The starting design was a 126-residue nanobody directed at an integrase from Actinomycetes, possibly just one domain of it.

Target: MAACKAVRGMTREELLALPVAVDLDTANKALTIGRSTGYALAKRGEYPVTVLKLGNAYRVVTEELHRLLGVTVGGGAGGTGLAA

Starting nanobody: QVQLVESGGGLVQAGGSLRLSCAVSGRTSSTISVGWFRQAPGKEREFVATIFWKVPIALYADSVKGRFTISRDTAKNMVFLQMNSLKIEDTALYYCAVKELGNREYLTSVLGYAYWGQGTQVTVSS

Residues are numbered sequentially along each chain, not by an antibody scheme. All structures and effects on binding were computed, not measured.

The nanobody's CDR2 covered a hydrophobic patch: Phe52, Lys54 and Val55 met target Leu68, Phe52 and Ile57 met target Pro48, and Leu59 met target Leu41. From CDR1, Ile32 rested on target Leu69. CDR3 made the polar contacts, with Arg104 and Glu105 engaging the target's Arg8, Gly9 and Glu14, and Leu107 hydrogen bonding through its backbone to target Thr32.

## Mutant 1: positions 59, 102 and 107

Leu59Phe, Gly102Gln and Leu107Glu together were predicted to be highly unfavorable, and no reliable pose emerged. Leu59 had rested on target Leu41, Gly102 had grazed target Met10, and Leu107 had lain against target Ile33. A carboxylate beside that isoleucine is a plausible liability, but the three changes cannot be separated.

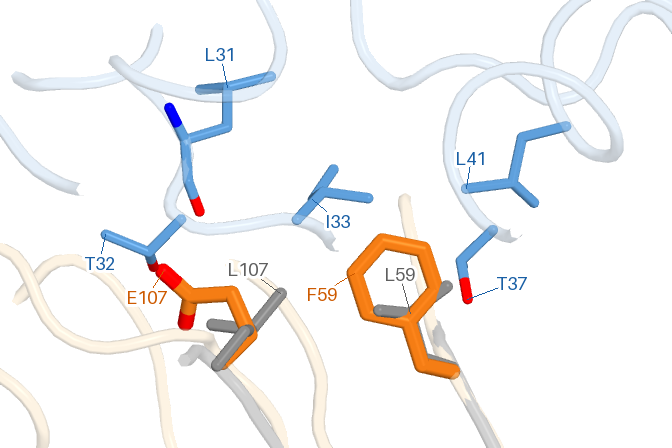
Leu59Phe and Leu107Glu overlaid on the earlier pose near target Leu41, Thr32 and Ile33, with old side chains gray, new ones orange and target residues blue. The close-ups each come from a single predicted structure, whose polar contacts are dashed; the text counts only contacts that most of the models share.

## Mutant 2: position 106

With Tyr106Phe, the complex was expected to be about as stable as before. The CDR3 tyrosine had touched target Arg8, Ile33 and Gly34, whereas phenylalanine kept only Gly34. The hydroxyl apparently mattered little here, and the starting design remained the current lead.

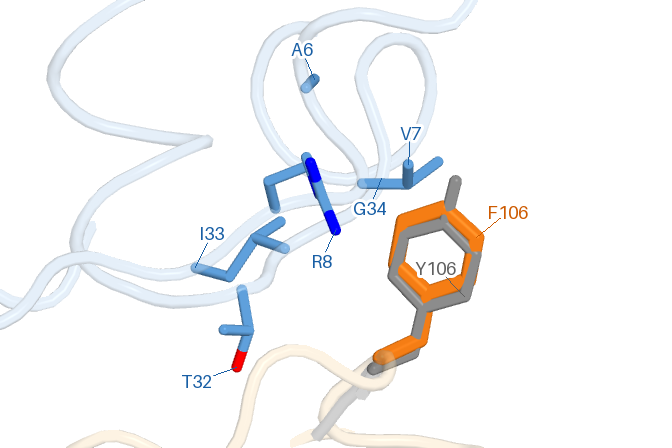
Tyr106Phe beside target Arg8, Ile33 and Gly34.

## Mutant 3: position 52

The Phe52Gln variant was one to drop, predicted to bind far worse. The ring had bridged target Pro48 and Leu68, and with glutamine the model found no convincing placement. A flexible, polar amide probably cannot replace a broad nonpolar face on this patch.

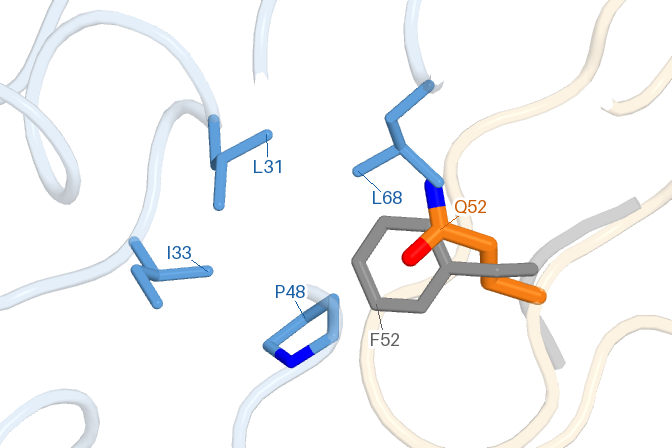
Phe52Gln among target Leu31, Pro48 and Leu68.

## Mutant 4: position 32

Predicted binding after Ile32Lys was much weaker, with no dependable pose. The isoleucine had sat against target Leu69, at the end of a helix. Lysine would bring a charge to that hydrophobic contact, likely at a cost in desolvation.

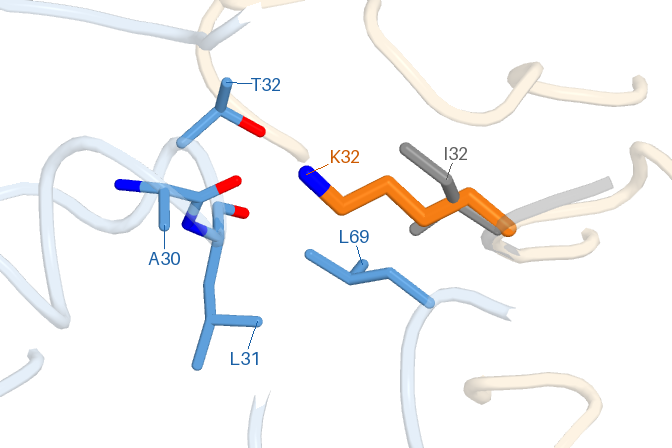
Ile32Lys overlaid on the earlier pose near target Leu31 and Leu69.

## Mutant 5: positions 52 and 105

Phe52Tyr with Glu105Asp appeared detrimental to predicted binding. Tyrosine kept the contacts with target Pro48 and Leu68, but the shorter aspartate lost the salt bridge to target Arg8 and only brushed target Thr32. That lost reach is the visible suspect, although the added hydroxyl could also have contributed.

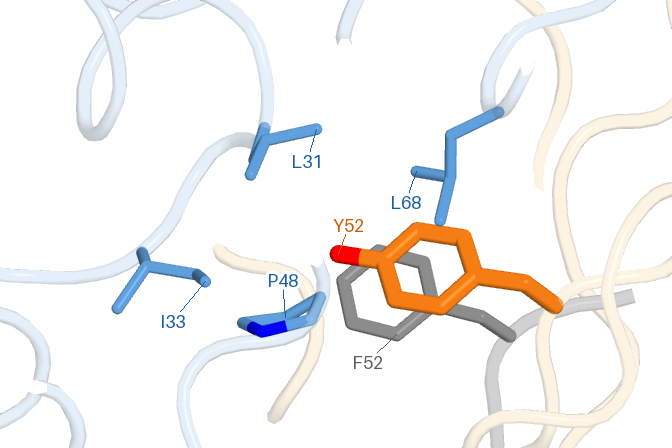
Phe52Tyr near target Pro48 and Leu68.

## Mutant 6: positions 52 and 54

Phe52Leu and Lys54Val scored as strongly unfavorable in the prediction, leaving the pose unresolved. Both original residues had leaned on target Leu68, and Phe52 also on Pro48. The smaller replacements may have left the patch poorly covered despite being hydrophobic, though neither was tested alone.

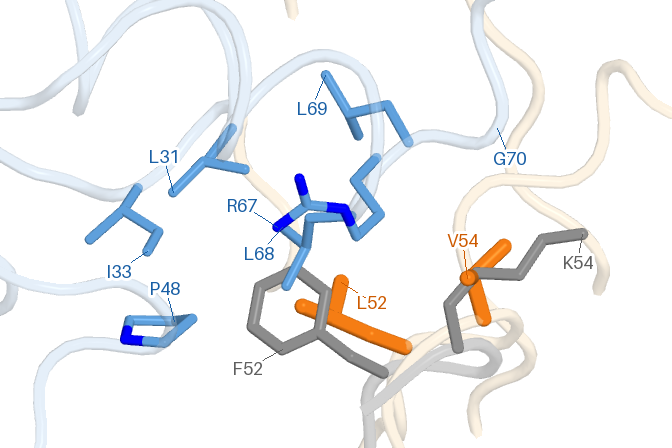
Phe52Leu and Lys54Val near target Pro48, Leu68 and Leu69.

## Mutant 7: position 111

Once the binder acquired Leu111Glu, the modelled complex was more stable, and this became the current lead. Neither residue at this CDR3 position held a steady contact with the target, although binder Leu101 now reached target Arg12. The effect may have run through the loop's conformation, but the contacts do not establish how.

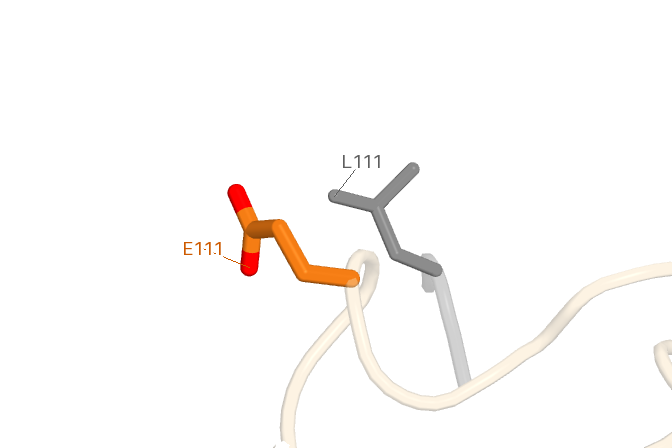
Leu111Glu, with no target residue close enough to draw.

## Mutant 8: position 55

The Val55Phe variant was a discard, with far poorer predicted binding than the current lead. Valine had fitted against target Leu68, while phenylalanine gave no credible complex. The ring was probably too bulky for this spot in CDR2.

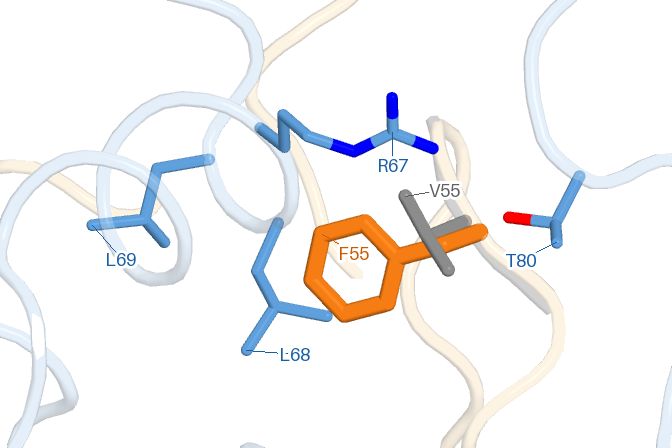
Val55Phe overlaid on the earlier pose near target Arg67, Leu68 and Leu69.

## Mutant 9: positions 101, 103 and 107

Binding after Leu101His, Asn103Gly and Leu107Arg was computed to be much weaker, and no pose could be trusted. Leu101 had contacted target Arg12, Asn103 had skimmed target Gly9 and Thr32, and Leu107 had held target Thr32 and Ile33. Losing two leucines or loosening CDR3 with glycine could each have been responsible.

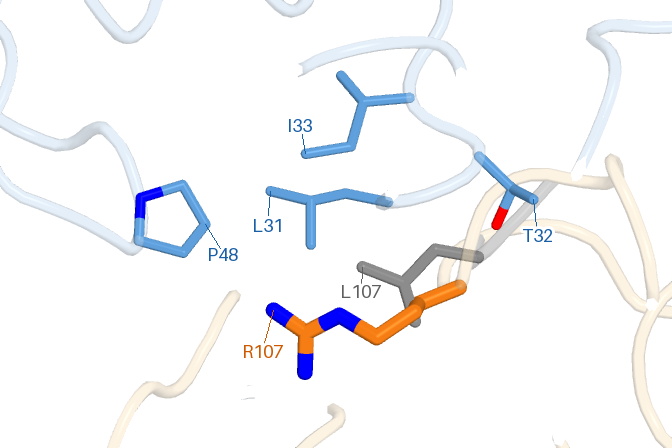
Leu107Arg overlaid on the earlier pose near target Thr32 and Ile33.

## Mutant 10: positions 55 and 59

Val55Tyr with Leu59Asp appeared very damaging in the model, which settled on no clear pose. Val55 had met target Leu68, and Leu59 target Leu41 and Pro48. Tyrosine presumably crowded position 55 as phenylalanine had, while aspartate offered charge to a nonpolar surface. Either might have sufficed.

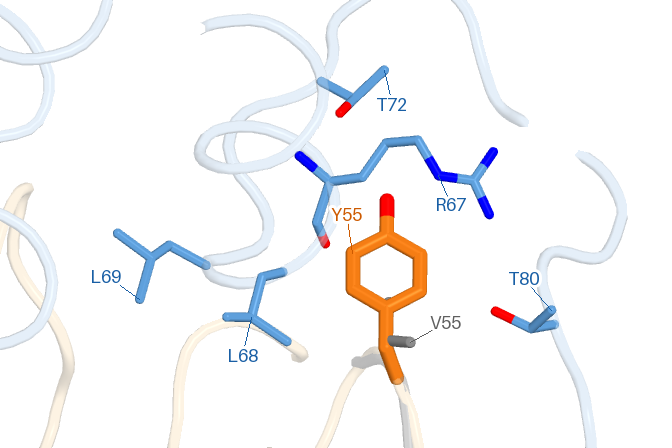
Val55Tyr overlaid on the earlier pose near target Arg67, Leu68 and Leu69.

## Mutant 11: positions 30 and 101

Ser30Asn and Leu101Phe were predicted to be favorable, and both joined the current lead. Position 30 made no steady contact before or after. Where leucine had touched only target Arg12, the ring spread across Thr11, Arg12, Leu15 and Val71. Binder Asp62 also gained a salt bridge to target Arg44, while binder Lys99 left target Thr32. The wider packing is a likely explanation, though it was not isolated.

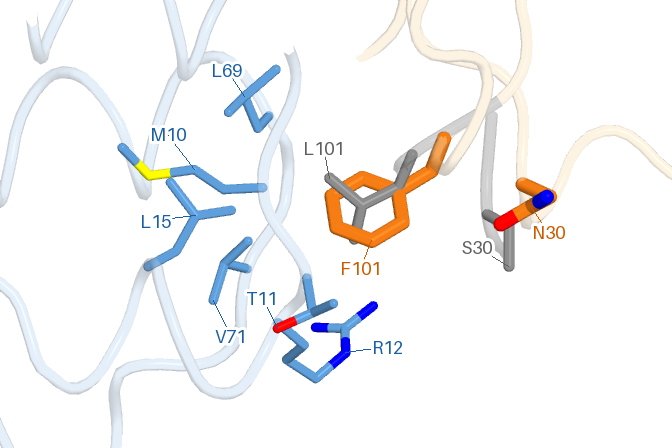
Ser30Asn and Leu101Phe, with target Thr11, Arg12, Leu15 and Val71.

## Mutant 12: positions 52, 54 and 101

With Phe52Trp, Lys54Arg and the reversion Phe101Leu, the complex was expected to be more stable, making this the current lead. Tryptophan kept target Pro48 and Leu68 and added Leu31. Lys54 had been lying against target Gly70; arginine retained that, contacted Leu68, and hydrogen bonded to the backbone of Leu68 and Leu69. Helix ends often expose carbonyls that suit a guanidinium group.

The pose shifted, and Leu101 met target Arg12, Leu69 and Val71, giving up the ring's Thr11 and Leu15. Binder Asn30 gained a hydrogen bond to target Arg12, Lys99 returned to target Thr32, and Arg104 paired with target Glu14, while Val55, Ile57 and Leu59 each shed a contact. The credit belongs to the combination.

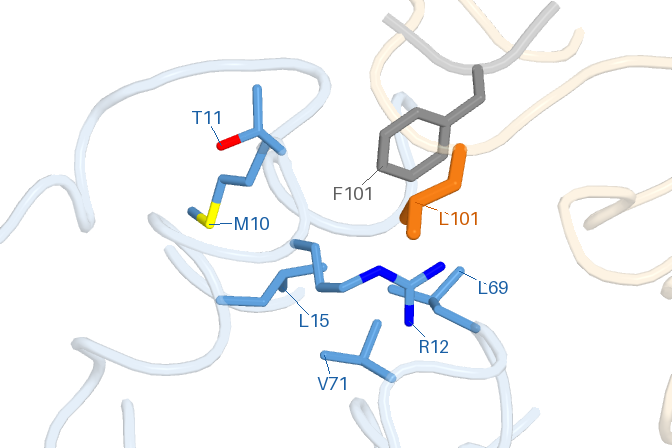
Phe101Leu near target Arg12, Leu15, Leu69 and Val71.

## Mutant 13: positions 55 and 104

The Val55Met and Arg104His variant was set aside, its predicted binding far worse. Methionine kept target Leu68 but lost Pro48. Histidine still touched target Arg8 and Gly9, but without arginine's hydrogen bonds or its salt bridge to Glu14, as might be expected of a shorter, mostly neutral side chain. The pose moved and binder Arg54 lost both backbone bonds, which a new salt bridge from binder Lys65 to target Glu46 evidently did not offset.

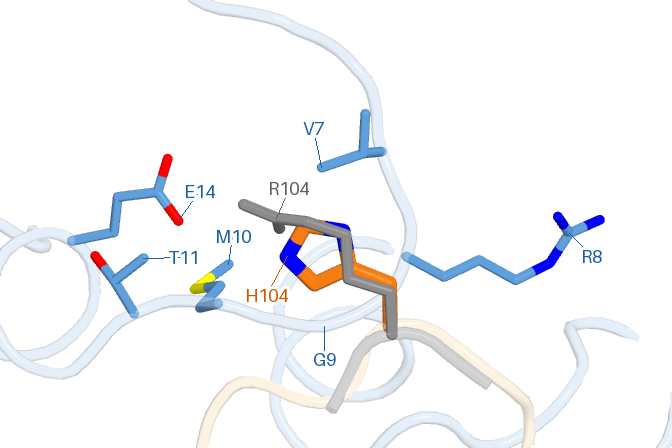
Arg104His beside target Arg8, Gly9 and Glu14.

## Mutant 14: position 114

Predicted binding after Ala114Ser was essentially the same, so the current lead stood. Neither side chain at this CDR3 position engaged the target steadily, leaving the extra hydroxyl little to affect.

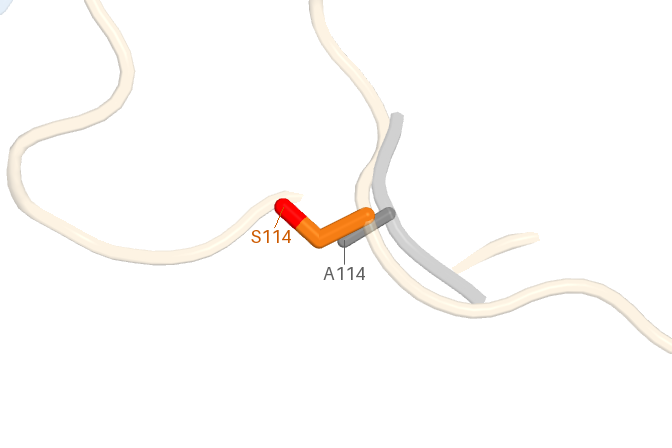
Ala114Ser, with no target residue within drawing range.

## Mutant 15: positions 28, 101 and 106

Thr28Val, Leu101Tyr and Tyr106Phe appeared highly detrimental to modelled binding. Position 28 stayed clear of the target. Tyr101 traded target Leu69 for Leu15, and Phe106 lost target Ile33 and a hydrogen bond to Arg8. Binder Asn30, Arg54 and Arg104 each lost a hydrogen bond too. Since Tyr106Phe and a ring at 101 had both been tolerated earlier, the new hydroxyl or the shifted pose may have mattered, but the cause remains uncertain.

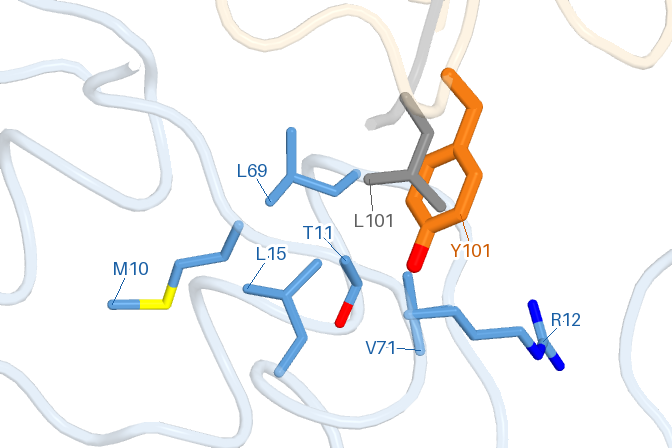
Leu101Tyr near target Arg12, Leu15, Leu69 and Val71.

## Mutant 16: positions 33 and 108

Ser33Ala and Thr108Asp had no appreciable predicted effect and were not carried forward. Neither position held the target steadily in either form. Binder Tyr106 picked up target Gly34 while Leu107 let go of target Ile33, apparently an even exchange.

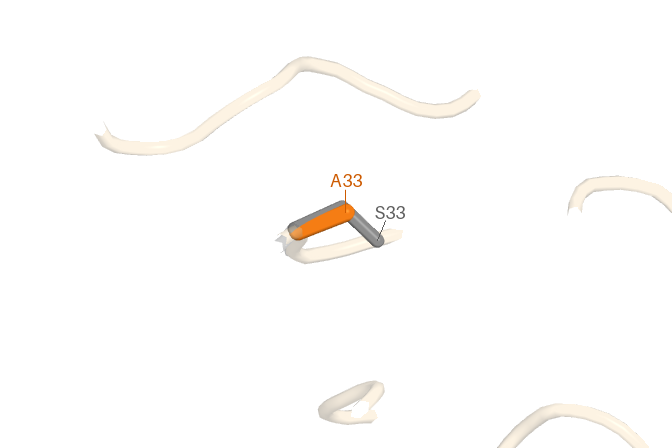
Ser33Ala, with no target residue near enough to show.

## What the predictions favor

The best design was mutant 12, carrying Ser30Asn, Phe52Trp, Lys54Arg and Leu111Glu. It was predicted to bind far better than the start, with a well-defined interface.

Final nanobody: QVQLVESGGGLVQAGGSLRLSCAVSGRTSNTISVGWFRQAPGKEREFVATIWWRVPIALYADSVKGRFTISRDTAKNMVFLQMNSLKIEDTALYYCAVKELGNREYLTSVEGYAYWGQGTQVTVSS

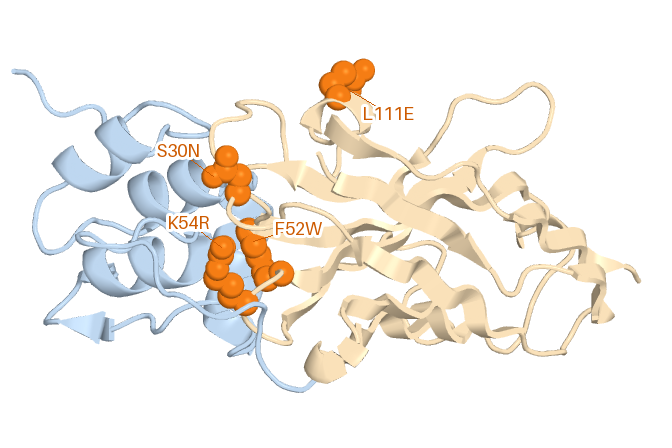
The final complex, with the target pale blue, the binder pale orange and side chains that differ from the start as orange spheres.

The predictions favored hydrophobic cover for the target's Leu31, Leu41, Pro48, Leu68 and Leu69: a large aromatic at binder position 52, compact valine at 55, and aliphatic residues at 32, 57 and 59. Leucine or phenylalanine served at 101, depending on context, and the best design kept leucine at 107, beside target Thr32 and Ile33.

Around that core they favored long polar side chains: Arg54 for the backbone of target Leu68 and Leu69, Arg104 for target Gly9 and Glu14, and probably glutamate over aspartate at 105. Asn30 and Tyr106 added hydrogen bonds to target Arg12 and Arg8, and Glu111 helped without a steady contact.

The clearest things to avoid were glutamine at 52, lysine at 32 and a bulky ring at 55. Charge at 59 or 107 and histidine at 104 also looked unfavorable, though they were only tried alongside other changes.